The target is a bacterial DUF4440 domain-containing protein. The antibody Fv studied here sits along its N-terminal helix and reaches onto a neighboring helix and nearby strands and loops.

Target sequence: MHSDTVKQQLIQLEQLLVQPATRLSAELLNRYLADDFYEIGASGRCFGKADVLERQPTEAPPVITQQDFECRVLADGLAQLTYRATIQRADDNSPSYSVRSSLYRFDGEKWQMVFHQGTACNPF

Starting Fv: VH: QVQLVQSGAEVKKPGASVKVSCKASGYTFTDYDINWVRQATGQGLEWMGWMYPDDGRTGYAQKFQGRVTMTRNTSISTAYMELSSLRSEDTAVYYCARRLLELPDKGEDDGPVWGQGTTVTVSS VL: QSVLTQPPSVSAAPGQKVTISCSGSSSLMAFLNIYWYQQLPGTAPKLLIYSNNNRLSGIPDRFSGSKSGTSATLGITGLQTGDEADYYCGTLPIDGPLSFVFGGGTKLTVL

The predicted pose of the binder on its target:
């Protein structure tokens, strides 16, 4: 069994990381993404922290709704968070649906996301 | 029915220690964090720490680090909080709680459950 | 050191509406999930609102939560004498070691 407090803290951090303001903030992304951060997008594209930090600020960010969070503490200072996401893009009225997995590592002072993966799925 | 029943009131002298017990019933004791929260007369709630009964891991508020020990005996579904080097400002009602938070879940009633509180008085 | 500030007291007559604020001193407050607790006289606290605006099962819909910027608000409409209690907001740190923070509490008097 995993600590409910770890689960709740990581859900809060995951929710922060999908906010439009956070996604465009180099300061917040540097704090909350590990230097070895790696992502596999729902389309199969792969990118790292540098790619995320170079994101163009003029794009309208999507609205992301998250639900059905689960958390597993895999080892001391290492946890996995999974959930279902609905993504609504500014110029598209048809939302996309995916299941998501994030890995978080505690470095002795703070949690950072080290891995994120999205997988496209049917509406839920 | 989920219930937390705490040990009775304690009167202690400065410099002594107190150990408060919290007996759980009506749920699987090892599945949920136990939090300890105290409240001095006429004052607000103060979080002291959490303990995970399955493996005994703990996290303590910085203010109590070095003075508090949170433990459990899983065979009798009982959590303990021991506070040492007592001072008059430690006079308070001490609560145990199964979870402090709620998350959107598919499960059963997993919400917070609080013990009735244990009054600890520290006086000369 | 509470990072969450609440007014010490509020009051209103039965049937009226009251709001209780919970303010953070950090810009990160905008991203925190805020929880609201009710403590009736002589009893343990109980959770009313989780994750800013979600009522726990069994909580009347006259209790509501919202958050905007660095401030969260508990709203209570149709006040009843039984609502007289202390109300606390609370939250978790964004990324630091596991802990929990309560606001200072607000005493609601129903006159």
């Amino acid at each position: 069994m995993h600590s409910d407090t770890v689960k709740q803290q990581l859900i809060q951090l995951e929710q922060l990381l999908v906010q439009p303001a956070t996604r465009l903030s180099a300061e917040l992304l540097n704090r909350y993404l590990a230097d070895d951060f790696y992502e596999i997008g729902a389309s199969g594209r792969c990118f790292g922290k540098a790619d995320v930090l170079e994101r163009q600020p003029t794009e309208a960010p999507p609205v992301i709704t998250q639900q059905d969070f689960e958390c597993r503490v895999l080892a001391d200072g290492l946890a996995q968070l999974t959930y279902r996401a609905t993504i609504q893009r500014a110029d598209d009225n048809s939302p996309s649906y995916s299941v998501r997995s994030s890995l978080y590592r505690f470095d002795g002072e703070k949690w950072q996301m080290v891995f994120h993966q999205g997988t496209a799925c049917n509406p839920f | 029915q989920v219930q937390l029943v705490q040990s009775g009131a304690e009167v202690k002298k400065p410099g002594a220690s107190v150990k408060v017990s919290c007996k759980a019933s009506g749920y699987t004791f090892t599945d949920y964090d136990i939090n300890w929260v105290r409240q001095a007369t006429g004052q607000g709630l103060e979080w002291m720490g959490w303990m995970y009964p399955d493996d005994g891991r703990t996290g303590y508020a910085q203010k109590f680090q070095g003075r508090v020990t949170m433990t459990r005996n899983t065979s009798i579904s009982t959590a303990y909080m021991e506070l040492s080097s007592l001072r008059s400002e430690d006079t308070a009602v001490y609560y145990c709680a199964r979870r402090l938070l709620e998350l959107p879940d598919k499960g059963e009633d997993d919400g917070p459950v609080w013990g009735q509180g244990t009054t600890v008085t520290v006086s000369s | 050191q509470s990072v969450l500030t609440q007014p010490p007291s509020v009051s209103a007559a039965p049937g009226q509406k009251v709001t209780i604020s919970c303010s953070g001193s950090s810009s990160l407050m905008a991203f925190l999930n805020i929880y609201w607790y009710q403590q009736l006289p002589g009893t343990a606290p109980k959770l009313l609102i989780y994750s800013n605006n979600n009522r726990l099962s069994g909580i009347p819909d006259r209790f509501s939560g919202s958050k905007s910027g660095t401030s969260a608000t508990l709203g209570i409409t149709g006040l009843q004498t039984g609502d007289e209690a202390d109300y606390y907001c609370g939250t978790l740190p964004i990324d630091g070691p596991l802990s929990f923070v309560f606001g200072g509490g607000t005493k609601l008097t129903v006159l």

All structures and binding outcomes are computed, and none has been checked by experiment. Numbering is sequential along each chain; antibody residues are marked heavy or light, and all others are the target's.

Initially, heavy D33 and Y52 hydrogen-bond to the target's first few residues, while heavy R99 and D105 form salt bridges with D4 and K7. Light CDR3 follows the helix from T5 to L16 and extends to R31 and Y32. Each step modifies the best design so far, called the current lead.

We begin with two heavy-chain substitutions, R to V at position 57 and R to K at position 99, which leave predicted binding about the same. Either residue at heavy 57 only grazes M1, and the lysine preserves the salt bridge to D4. The starting design remains the current lead.

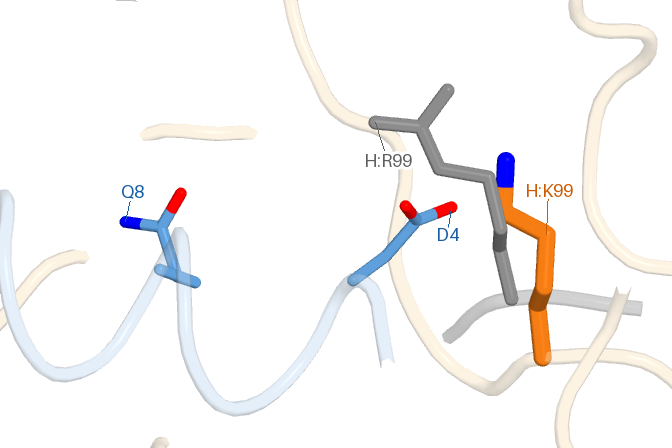
R to K at heavy position 99 beside target D4 and Q8, with the old side chain gray, the new one orange and target residues blue. Only one of the repeated predictions is pictured each time, with dashes for its possible hydrogen bonds; only those that persist from model to model count as bonds in the text.

Changing L to G at heavy position 101 makes little predicted difference. The leucine rests against Q8, whereas glycine has no lasting contact, so that packing appears dispensable.

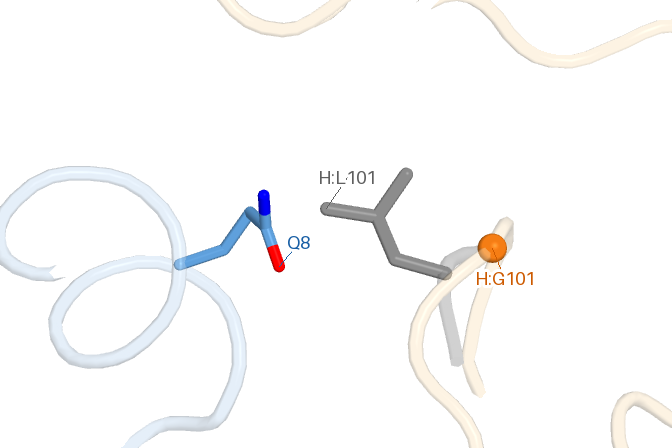
L to G at heavy position 101, with target Q8.

Pairing D to Q at heavy position 33 with D to L at light position 95 is predicted to impair binding severely. In the current lead, heavy D33 hydrogen-bonds to S3 and T5, and light D95 forms a salt bridge with R31 that leucine cannot make. Either change could be responsible, and the variant cannot be placed reliably on the target.

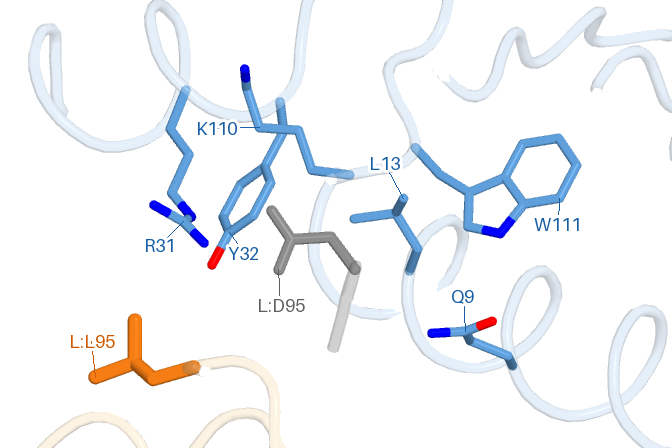
D to L at light position 95, overlaid on the earlier pose near target R31, Y32 and K110.

With R to D at heavy position 99, predicted binding holds steady. A salt bridge to D4 gives way to two negative charges close together, so the bridge probably contributes little.

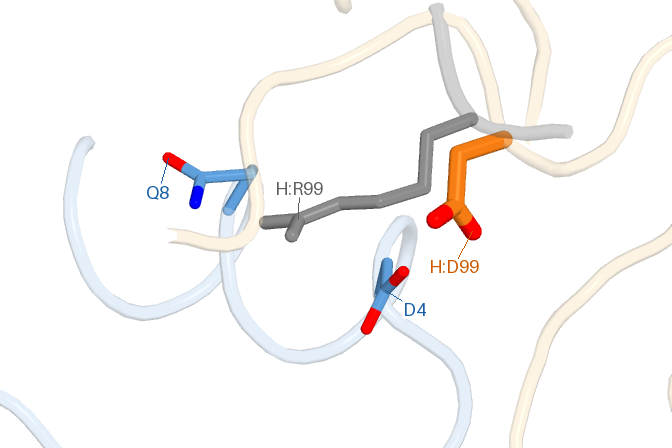
R to D at heavy position 99, with target D4 and Q8.

The next step, L to F at heavy position 103 plus P to R at light position 93, is predicted to impair binding. The leucine lies against K7 and Q8, and the proline's backbone hydrogen-bonds to Q9 and Q12. The variant's pose is uncertain, leaving the cause unresolved.

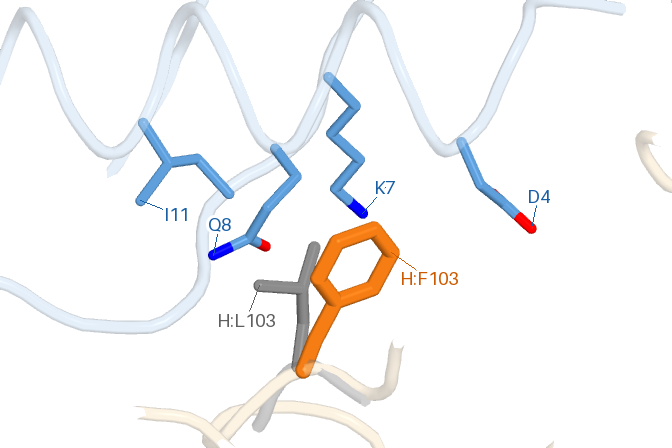
L to F at heavy position 103, with target K7, Q8 and I11.

Together, Y to T at heavy position 32 and I to G at light position 94 are predicted to impair binding greatly. Heavy Y32 hardly reaches D4, while light I94 nestles against target L16 and Y32. Losing that hydrophobic contact seems the likelier cause, though the substitutions are not separated and no dependable pose emerges.

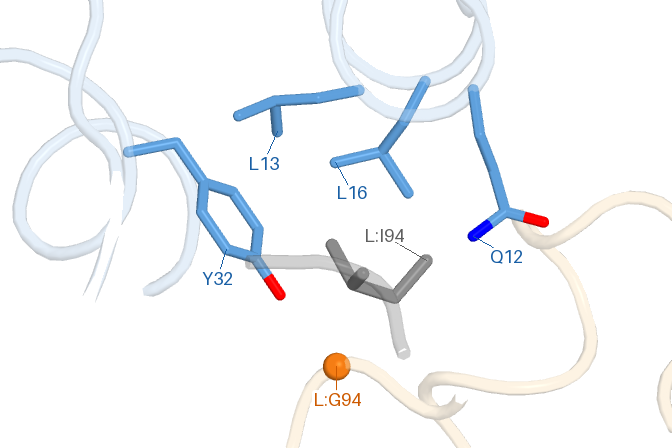
I to G at light position 94, overlaid on the earlier pose near target L13, L16 and Y32.

In the light chain, P to H at position 93 and P to R at position 97 have no clear effect on predicted binding. The histidine keeps the backbone hydrogen bond to Q9 but not to Q12, and the arginine gives up proline's contact with F106. Neither ring seems essential.

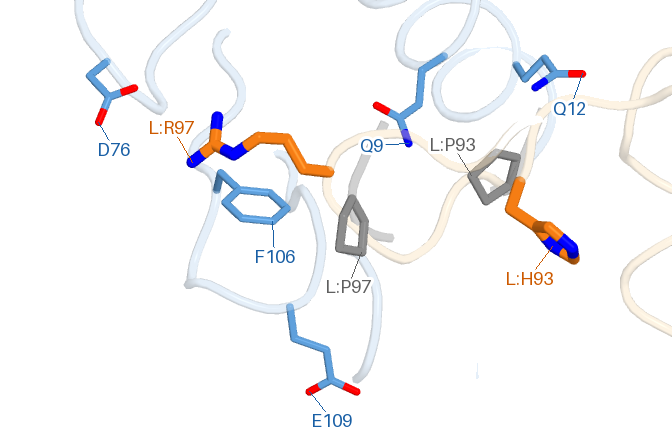
P to H at light position 93 and P to R at light position 97, with target Q9, Q12 and F106.

Combining R to P at heavy position 99 with L to K at heavy position 103 is predicted to be roughly neutral. The bridge to D4 and the leucine's packing against K7 and Q8 disappear. Heavy E102 gains a salt bridge to K7, which may compensate.

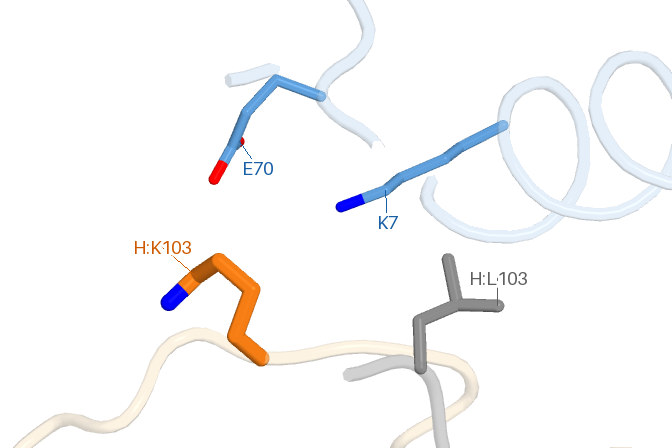
L to K at heavy position 103, with the old binder overlaid on the new pose near target K7 and E70.

After F to N at light position 31, predicted binding is essentially unchanged. The smaller, polar side chain still touches L16 but loses Q19, suggesting that an aromatic ring is optional here. The starting design still leads.

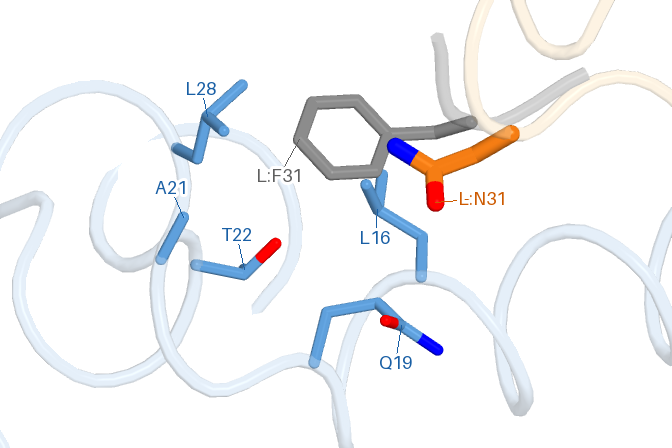
F to N at light position 31, with target L16, Q19 and L28.

On its own, D to Y at heavy position 33 is predicted to impair binding. Aspartate's compact carboxylate suits hydrogen bonding with S3 and T5, an arrangement a bulky ring probably cannot reproduce. The tyrosine's own contacts cannot be modelled with confidence.

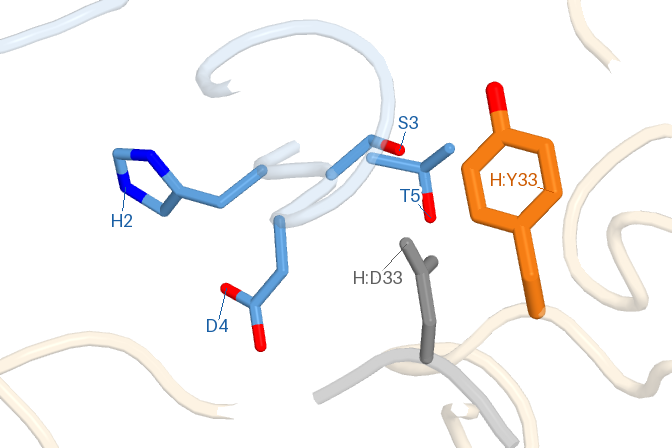
D to Y at heavy position 33, with target S3, D4 and T5.

Two heavy-chain substitutions, D to P at position 31 and L to F at position 101, are predicted to improve binding. Heavy 31 loses only a glancing contact with M1. At heavy 101, leucine reaches just Q8, whereas phenylalanine covers D4, T5 and Q8. Broader coverage of the helix is a plausible explanation, although the proline may also contribute. Both are carried forward in the current lead.

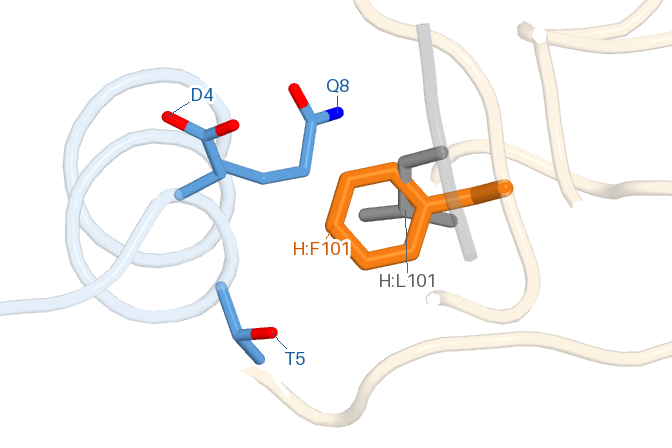
L to F at heavy position 101, with target D4, T5 and Q8.

Changing N to H at light position 33 is predicted to improve binding further. Like the asparagine, histidine lies against Q12 and hydrogen-bonds to it through the backbone, but it adds hydrogen bonds to Q8 and Q15. Its ring can both donate and accept, which likely suits this row of glutamines. This variant becomes the current lead.

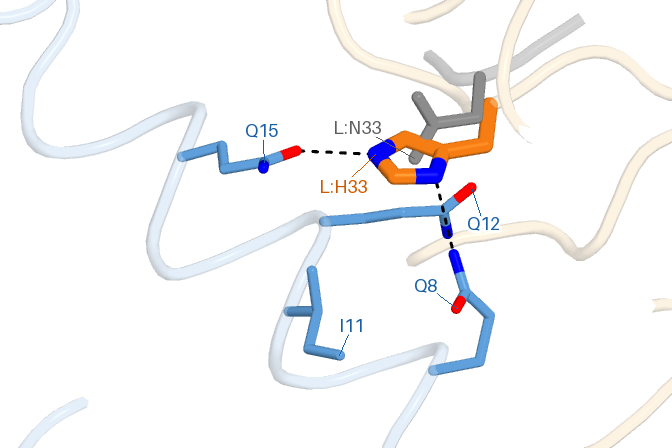
N to H at light position 33, with target Q8, Q12 and Q15.

A step joining Y to N at light position 35 and D to K at light position 95 is predicted to impair binding sharply. The tyrosine hydrogen-bonds to Q8, and the aspartate engages target R31 and Y32. Lysine would bring a positive charge toward R31, so repulsion is plausible, but with two changes and no trustworthy pose this remains an inference.

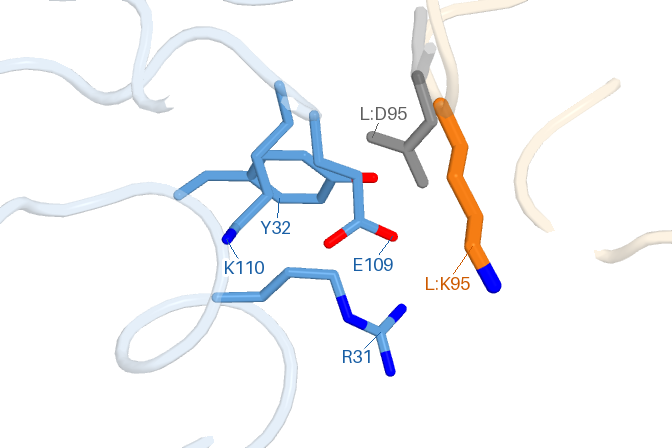
D to K at light position 95, with target R31, Y32, E109 and K110.

At light position 98, L to Y is predicted to impair binding. Leucine fits against T5, V6 and Q9, while tyrosine retains only T5. The ring may be too large to settle against this part of the helix.

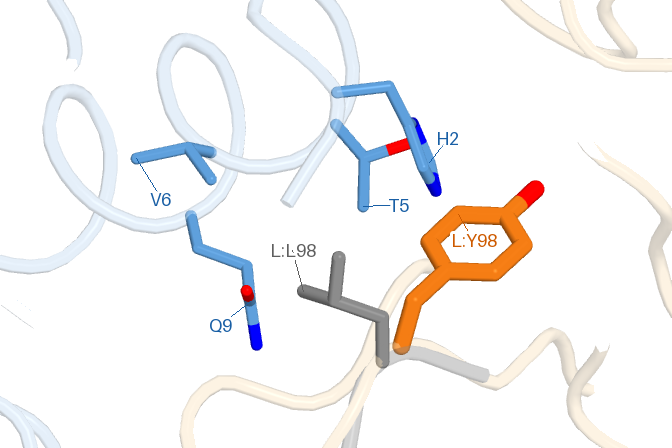
L to Y at light position 98, with target T5, V6 and Q9.

Also at light position 98, L to P is predicted to improve binding. Proline keeps the contacts with T5, V6 and Q9, and heavy W50 now meets S3 and T5. A compact, rigid residue may steady the loop and let the heavy chain sit closer. The proline joins the current lead.

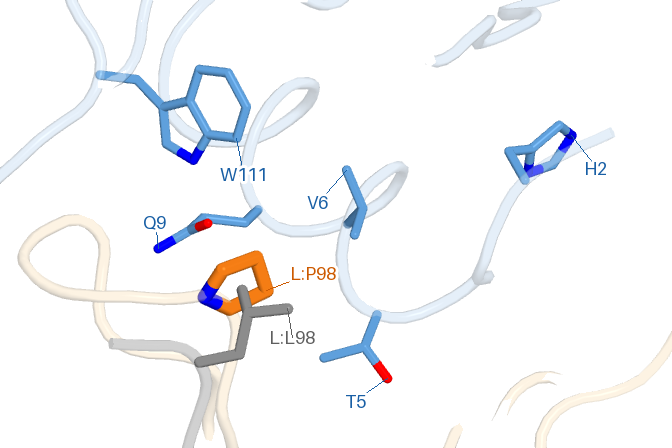
L to P at light position 98, with target T5, V6 and Q9.

Taken together, F to N at heavy position 101 and L to Q at light position 92 are predicted to impair binding. Phenylalanine's packing against D4 and Q8 dwindles to a faint touch on Q8. The glutamine keeps leucine's contacts and adds others at T5 and Q9, but light H33 and Y35 lose their hydrogen bonds to Q8. A looser hold around Q8 may be the cause, though neither substitution is isolated.

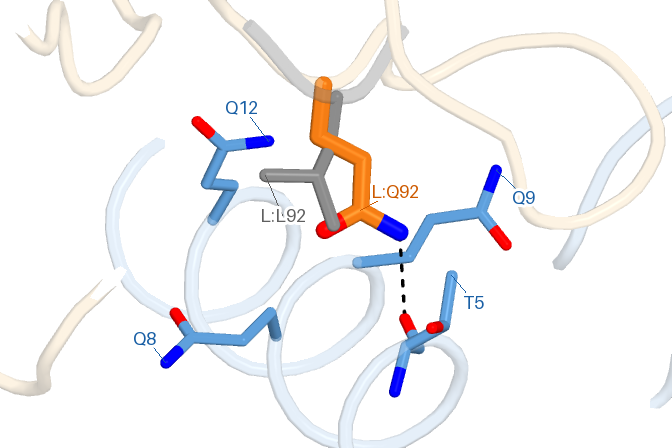
L to Q at light position 92, with target T5, Q8, Q9 and Q12.

The substitution G to P at light position 96 is predicted to impair binding drastically. Glycine's backbone hydrogen-bonds to Q9 and to the backbone of E109. Proline loses both bonds and instead presses against F106, K110 and W111. It has no amide hydrogen and restricts the loop's shape, costs that the added packing apparently cannot repay.

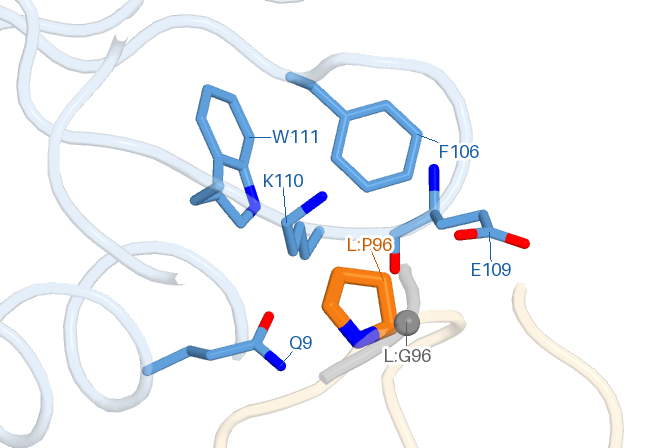
G to P at light position 96, with target Q9, F106, E109, K110 and W111.

The best design overall carries heavy P31 and F101 with light H33 and P98. Together these are predicted to improve binding greatly over the start, and the interface is modelled with confidence.

Final Fv: VH: QVQLVQSGAEVKKPGASVKVSCKASGYTFTPYDINWVRQATGQGLEWMGWMYPDDGRTGYAQKFQGRVTMTRNTSISTAYMELSSLRSEDTAVYYCARRLFELPDKGEDDGPVWGQGTTVTVSS VL: QSVLTQPPSVSAAPGQKVTISCSGSSSLMAFLHIYWYQQLPGTAPKLLIYSNNNRLSGIPDRFSGSKSGTSATLGITGLQTGDEADYYCGTLPIDGPPSFVFGGGTKLTVL

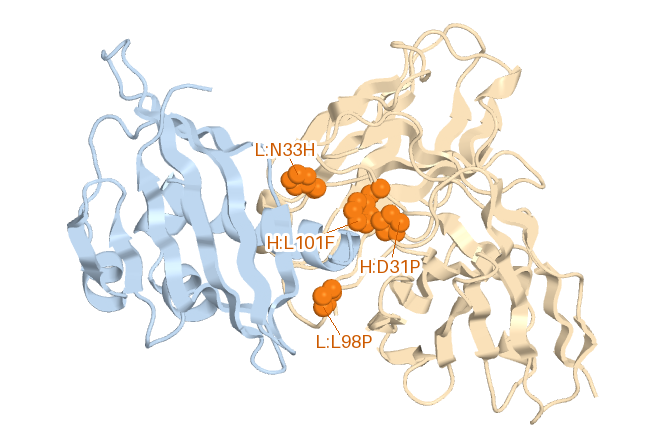
The final complex, with the target pale blue, the antibody pale orange and side chains that differ from the start as orange spheres.

Against this target, the predictions favor a binder that covers the start of the N-terminal helix and hydrogen-bonds to its glutamines. That means a small acidic residue at heavy 33 for S3 and T5, histidine at light 33 for Q8, Q12 and Q15, compact proline at light 98 against T5, V6 and Q9, and glycine at light 96 for backbone hydrogen bonds. Paired substitutions point less firmly to an aromatic ring at heavy 101, a hydrophobic side chain at light 94 and a negative charge at light 95 facing R31. Heavy W50 and Y52 also cover the target's N-terminus, though neither is varied.

Heavy 99 and light 31 tolerate quite different chemistry, so a visible contact need not be an important one. The predictions argue against tyrosine at heavy 33 or light 98, against proline at light 96, and probably against removing or reversing the charge at light 95.